Engineer: The target is DNA-directed RNA polymerase subunit Rpo4 from Candidatus Micrarchaeota: MIDKAVRSNRPATLAEVAEILEKRKEEGELGFEQQTTLAYATKYAKLSKKKAAELMEELQKKDKIKPAVAAKIADILPKNSDQIRLIFANERYSLSSAEIEEVLKIVEKYRK

The starting design is a nanobody of 126 residues: QVQLVESGGGLVQAGGSLRLSCAVSGRTSDILLVGWFRQAPGKEREFVATIDTLIGLTLYADSVKGRFTISRDTAKNMVFLQMNSLKIEDTALYYCAVKLLGLDFSPTDASFYDYWGQGTQVTVSS

The two are predicted to dock like this:
């Protein structure tokens, strides 16, 4: 089969990575990297796949928040503005203090 | 910060055995892999073995499979390399190394390991 759609060309949360790798495990053996990644994703995912996807969708209503950053936010669940600034450290743009507070309010809804 | 102290090196006859130890201290909760690399004079550091901290998977270089065993004592924060059937070409400075938590890594590539020990010398004589 030449279908390479299984390679992720899109941002994914840890919860989604765990689900994908669990499915691949059912279909065959995982290599060292995949098994270690599954263990890591399973242990450190903070939200279910469903809740992570909902948070990503809400975050992406903001033009400055692209899918990759939304996935990082969903995995990290930043607690304060400093953590948000660190998430954006490698981006070519920054968020204002007001924008950061909006992001924190959105994230707080999913922390409960 | 993670500190690594290797021990157990020495001079051994070909065909003999040694057990290397790596004492891991500091902030150990963030560690994903603890591995062993070695460097012979004039050569680049090469991968020997690694073990993950989550489910205990191991990976070995082809040149040591079946002769070396990596293991971990979680309670003591120790990682061991049991080296059996030693060969002259196993002579090298052996390093313990730690890779911190994260995705996108190559377990055999030294550049992905974040902290390193000072090394312990293994010399195999004929």

How does it sit?

Analyst: Its three binding loops meet a helical surface, mostly through hydrophobic side chains. Binder L33, T50, L57, L59 and P107 gather around target F32, while binder L54, L101 and L103 lie against target Y40. Numbering is sequential along each chain, with no antibody scheme. All structures and outcomes here are computed predictions, not measurements.

Engineer: Binder T28 in CDR1 has no steady target contact, and D52 in CDR2 grazes target T36. How should T28→I + D52→N rank against the start?

Analyst: Far above it, by prediction, so both edits enter the running best. I28 still makes no steady contact, but N52 hydrogen-bonds to target T36. A neutral amide probably costs less to bury than a charged carboxylate, though neither edit is tested alone.

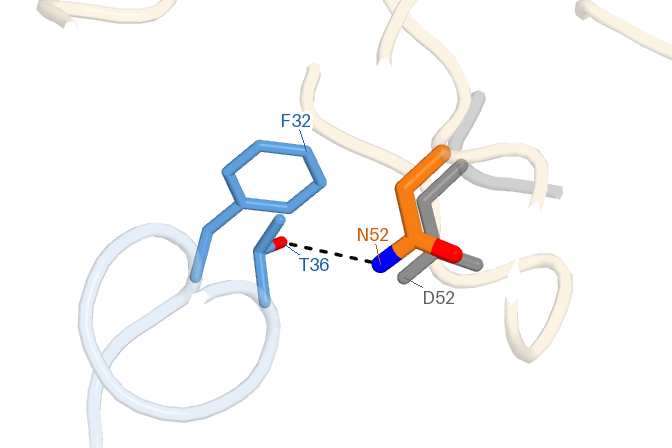
Binder D52→N is shown with the old side chain gray, the new one orange, and target F32 and T36 blue. Throughout, dashed lines are the polar contacts of just the one model drawn; some don't hold up in repeat predictions, and the text doesn't count them.

Engineer: Binder L32 in CDR1 touches target T36, and L103 in CDR3 now meets target L14, T37 and Y40. Does L32→F + L103→I strengthen the hold?

Analyst: No, predicted binding gets much weaker, and the binder cannot be placed reliably. The ring may crowd target T36, or isoleucine's branch near the backbone may fit poorly. Both leucines stay.

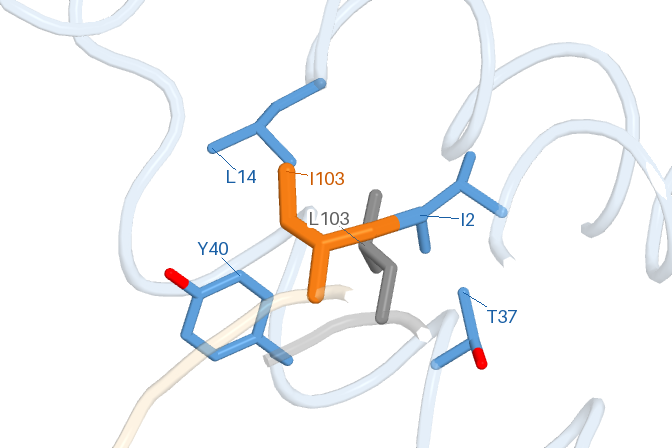
Binder L103→I is shown with target L14, T37 and Y40.

Engineer: Binder L33 in CDR1 rests on target F32, and L57 in CDR2 on target F32 and Q35. Would L33→D + L57→I make the binder better?

Analyst: Probably not; it looks far worse than the running best, with no dependable model of the complex. Placing a negative charge against a hydrophobic ring is a likely cost, although the reshaped position 57 could contribute.

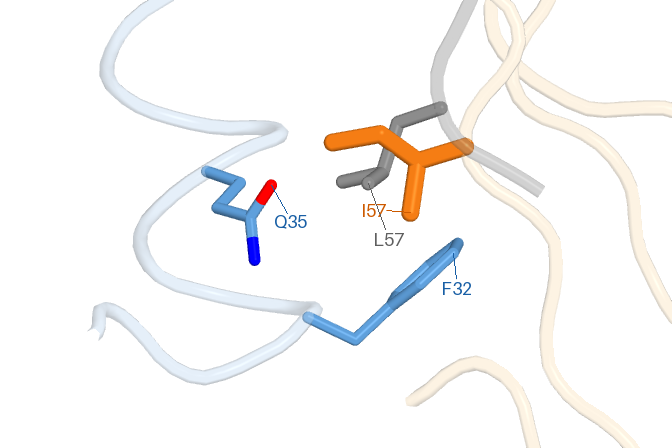
Binder L57→I is shown with target F32 and Q35.

Engineer: Binder L59 in CDR2 touches target F32, while L103 meets target L14, T37 and Y40. Is L59→M + L103→F tolerated without loss of affinity?

Analyst: No, predicted affinity falls, and the running best stands. M59 and F103 touch the same target residues as the leucines did, so the contacts do not explain the loss. The bulkier, rigid ring might fit less comfortably.

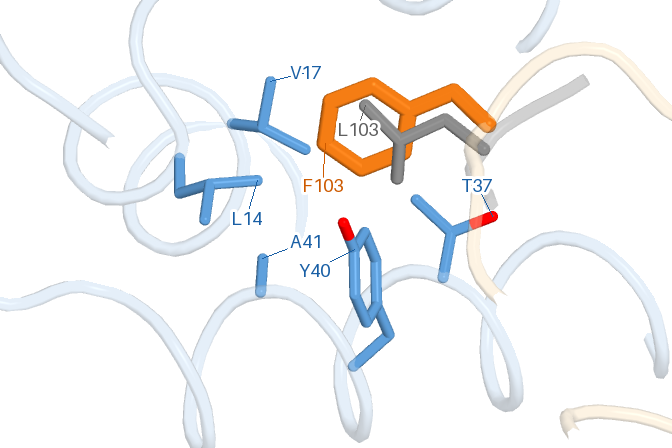
Binder L103→F is shown with target L14, T37 and Y40.

Engineer: In CDR1, binder L32 contacts target T36, and binder L33 contacts target F32. What is your best estimate: does L32→F + L33→Y strengthen, weaken or preserve binding?

Analyst: It weakens it greatly, by this estimate. No trustworthy arrangement emerges, so new contacts are unknown. Adjacent aromatic rings may need more room than this loop has against the target.

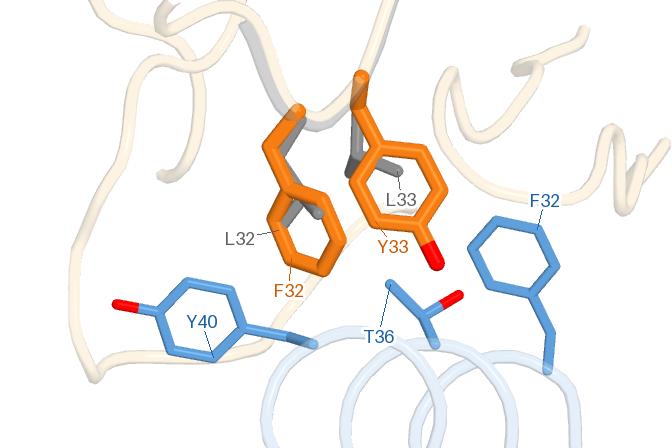
Binder L32→F + L33→Y is laid onto the earlier design's pose, with target F32, T36 and Y40.

Engineer: Binder L33 and L57 share target F32, with L57 also reaching target Q35. How does L33→Y + L57→K alter recognition?

Analyst: Predicted recognition worsens sharply, leaving the binder's position uncertain. Tyrosine adds bulk and lysine adds charge where leucines offered a compact nonpolar surface. Either could disturb the fit around target F32, and neither is kept.

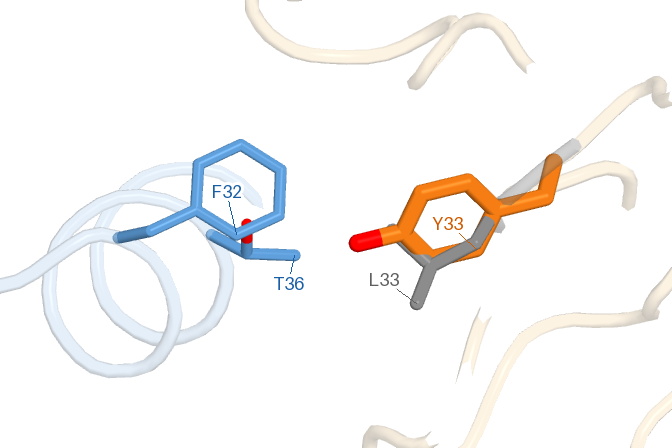
Binder L33→Y is shown with target F32 and T36.

Engineer: In CDR3, binder G102 just brushes target Y40, and P107 lies against target F32 and E33. Where should G102→I + P107→E rank against the running best?

Analyst: Far below it in the predictions, without a credible bound arrangement. Glutamate removes proline's backbone restraint and could repel target E33. Isoleucine might also restrict a loop shape that glycine allows.

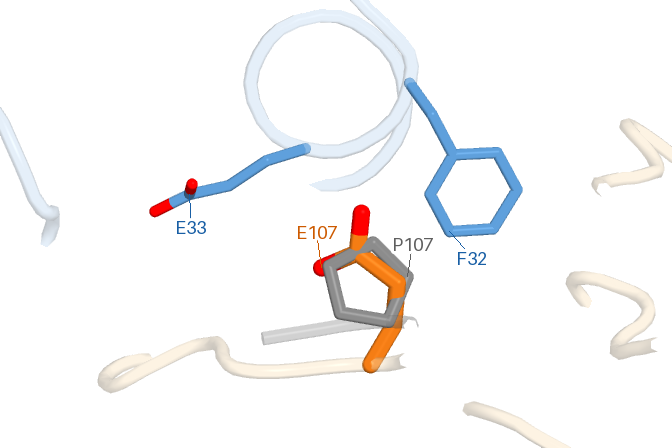
Binder P107→E is shown with target F32 and E33.

Engineer: Binder T50 in CDR2 touches target F32, and L101 in CDR3 meets target Y40 and Y44. Does T50→F + L101→E strengthen the grip?

Analyst: No, binding is expected to be far weaker, and the placement is too uncertain to read contacts from. Phenylalanine may overfill threonine's space, while glutamate would put a charge where leucine covered the target tyrosines.

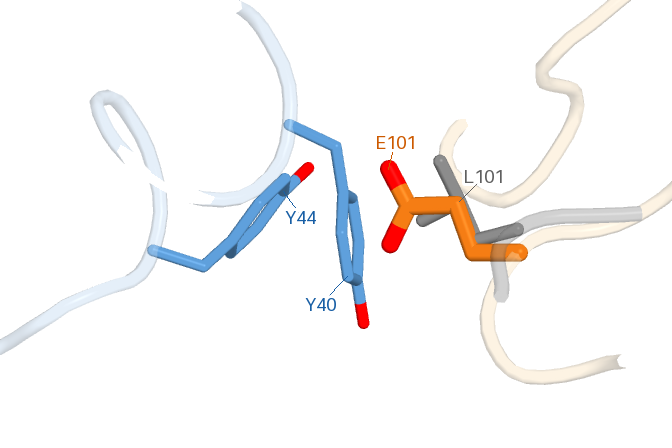
Binder L101→E is laid onto the earlier design's pose, with target Y40 and Y44.

Engineer: Binder T50 and L57 both border target F32, and L57 touches target Q35 too. Would T50→K + L57→G make a better binder?

Analyst: Probably not; it looks much worse, and no convincing complex is predicted. Lysine brings a long, charged chain into a largely nonpolar cluster, and glycine removes a side chain from it. Either could account for the loss.

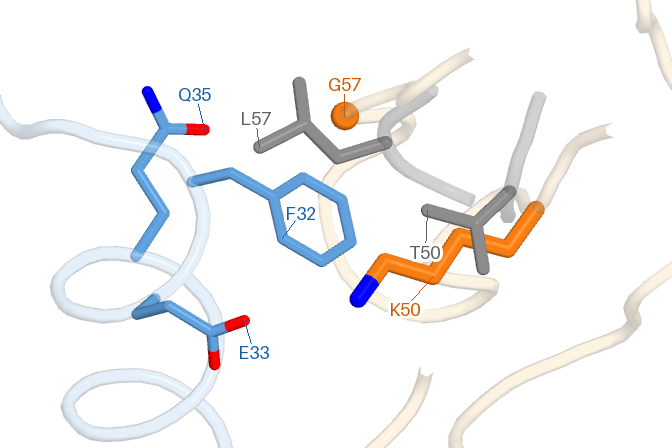
Binder T50→K + L57→G is shown with target F32, E33 and Q35.

Engineer: Binder T50 meets target F32, as does P107, which also contacts target E33. Is T50→W + P107→S tolerated with affinity intact?

Analyst: No, modelled affinity drops steeply, and the binding geometry is unresolved. Every replacement tried at position 50 is larger than threonine, which suggests limited room. Each comes with another edit, however, and here serine may loosen CDR3.

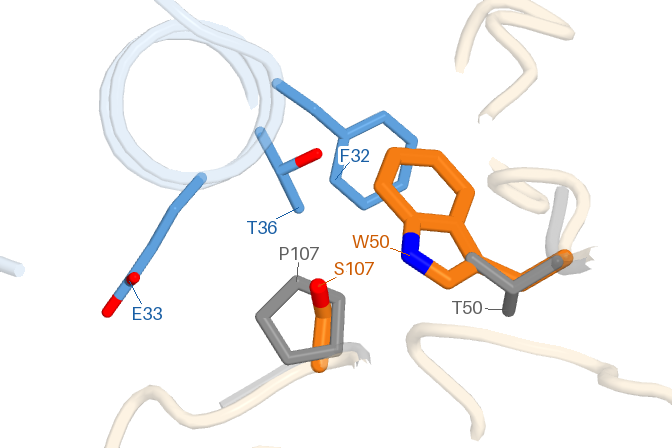
Binder T50→W + P107→S is laid onto the earlier design's pose, with target F32, E33 and T36.

Engineer: Binder L32 sits against target T36, and L103 against target L14, T37 and Y40. Would you expect L32→I + L103→I to strengthen, weaken or preserve binding?

Analyst: It weakens it severely, by this estimate, with no reliable placement. Leucine and isoleucine have the same atoms and similar hydrophobicity, so shape is the likely issue. Moving the branch toward the backbone seems to upset at least one of these sites.

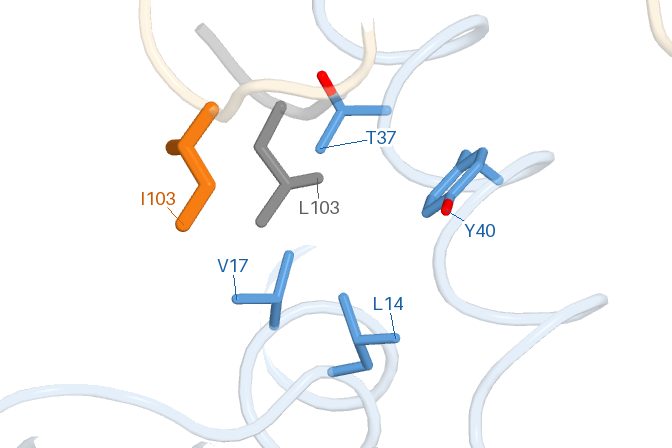
Binder L103→I is shown with target L14, V17, T37 and Y40.

Engineer: Binder L59 contacts target F32, and G102 skims target Y40. How does L59→M + G102→N change recognition?

Analyst: Predicted recognition improves, and this becomes the running best. M59 still rests on target F32 and N102 only grazes target Y40, so the contacts offer no clear explanation. Flexible methionine may settle better, or asparagine may steady the loop. L59→M also appeared in the poorer design with L103→F, which casts suspicion on that phenylalanine without showing which edit helps here.

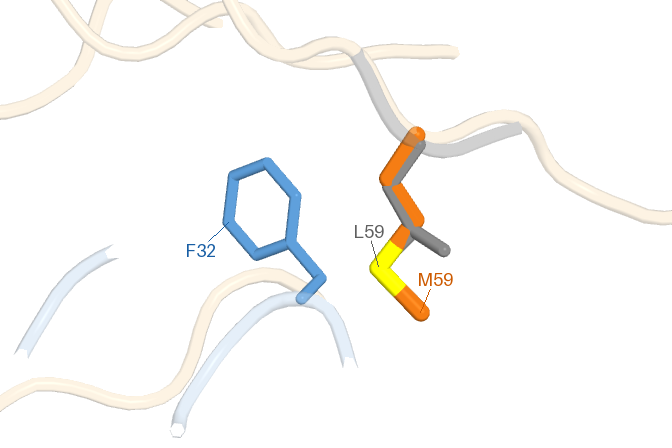
Binder L59→M is shown with target F32.

Engineer: Binder L54 in CDR2 touches target A39 and Y40, while L101 touches target Y40 and Y44. How should L54→Y + L101→I rank against the new running best?

Analyst: Far below it, as computed, and without a well-defined complex. Both edits reshape the surface meeting target Y40. Tyrosine may be too large there, or isoleucine may branch in an awkward place.

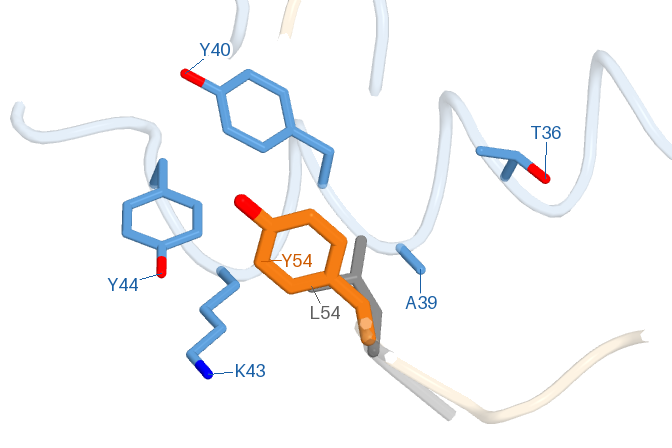
Binder L54→Y is shown with target A39, Y40, K43 and Y44.

Engineer: In CDR3, binder L101 meets target Y40 and Y44, and F105 lies across target E33 and T36. Does L101→Y + F105→H tighten the hold?

Analyst: No, predicted binding becomes far weaker, and new contacts cannot be assigned. Histidine is smaller and more polar than phenylalanine, so it may cover that patch poorly. The added tyrosine could also crowd the target's own rings.

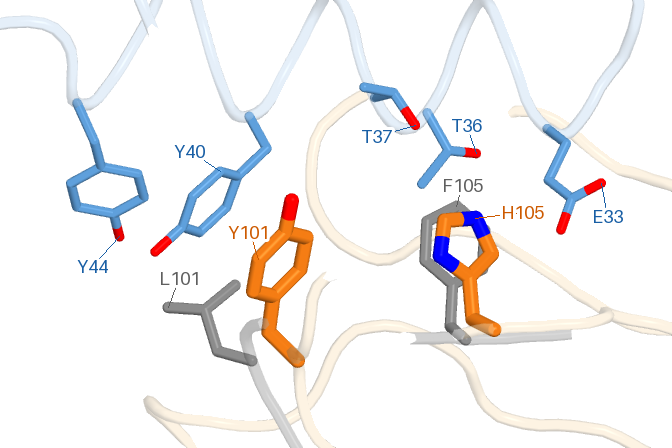
Binder L101→Y + F105→H is shown with target E33, T36, Y40 and Y44.

Engineer: Binder L32 contacts target T36, and I55 in CDR2 contacts target A39. Would L32→I + I55→S improve the binder?

Analyst: Probably not; it looks far worse, with no settled orientation on the target. Serine would give up nonpolar cover over target A39. Every design replacing binder L32 also fares badly, suggesting that leucine's shape matters there, though it is never changed alone.

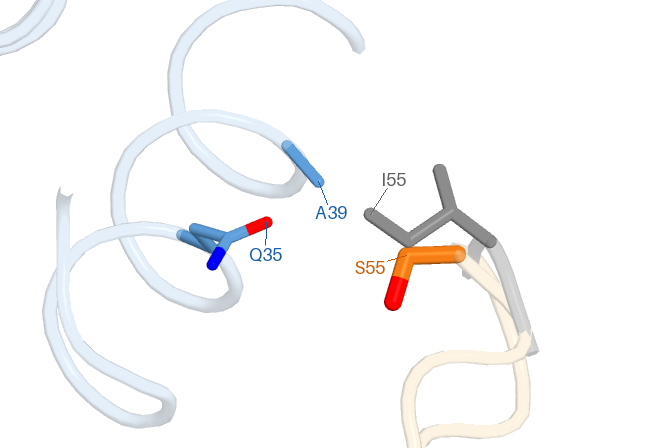
Binder I55→S is laid onto the earlier design's pose, with target Q35 and A39.

Engineer: Binder L57 touches target F32 and Q35, and F105 touches target E33 and T36. Is L57→S + F105→L tolerated without losing affinity?

Analyst: No, a large loss is predicted, and the model gives no dependable contacts. Both edits shrink side chains at the interface, plausibly leaving gaps. The running best is unchanged.

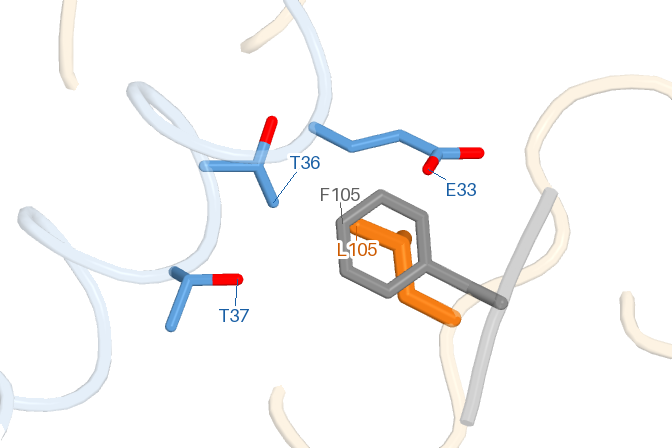
Binder F105→L is shown with target E33, T36 and T37.

Engineer: Which design is best overall?

Analyst: The one carrying T28→I + D52→N + L59→M + G102→N: QVQLVESGGGLVQAGGSLRLSCAVSGRISDILLVGWFRQAPGKEREFVATINTLIGLTMYADSVKGRFTISRDTAKNMVFLQMNSLKIEDTALYYCAVKLLNLDFSPTDASFYDYWGQGTQVTVSS

It is predicted to be far better than the start, with moderate confidence in its modelled interface.

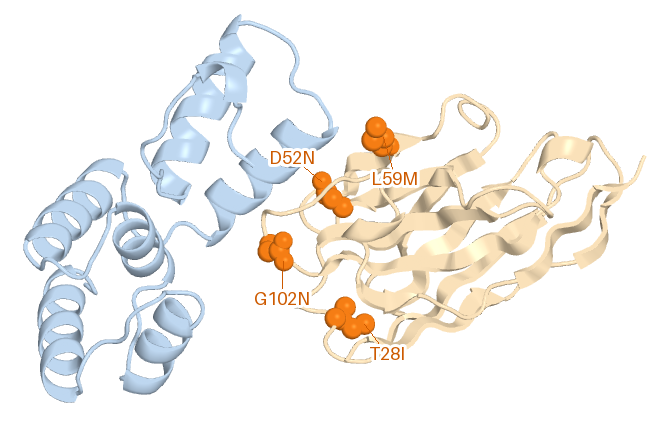
The final complex is shown with the target pale blue, the binder pale orange, and side chains that differ from the start as orange spheres.

Engineer: What does this target want from a binder?

Analyst: The predictions favor a closely fitted, mostly nonpolar surface. Around target F32, that means binder leucines at 33 and 57, a small threonine at 50, methionine or leucine at 59, and proline at 107. Along target A39, Y40 and Y44, they favor the aliphatic side chains of binder L54, I55, L101 and L103. Between these patches, target T36 takes cover from binder L32 and F105 and a hydrogen bond from the neutral amide of N52.

They disfavor adding charge or larger rings to these clusters, trimming their side chains, and even swapping leucine for isoleucine. Because the edits come in pairs, each position's preference remains an inference. Both predicted gains preserve the hydrophobic contacts and include an asparagine at a position that previously only brushed the target.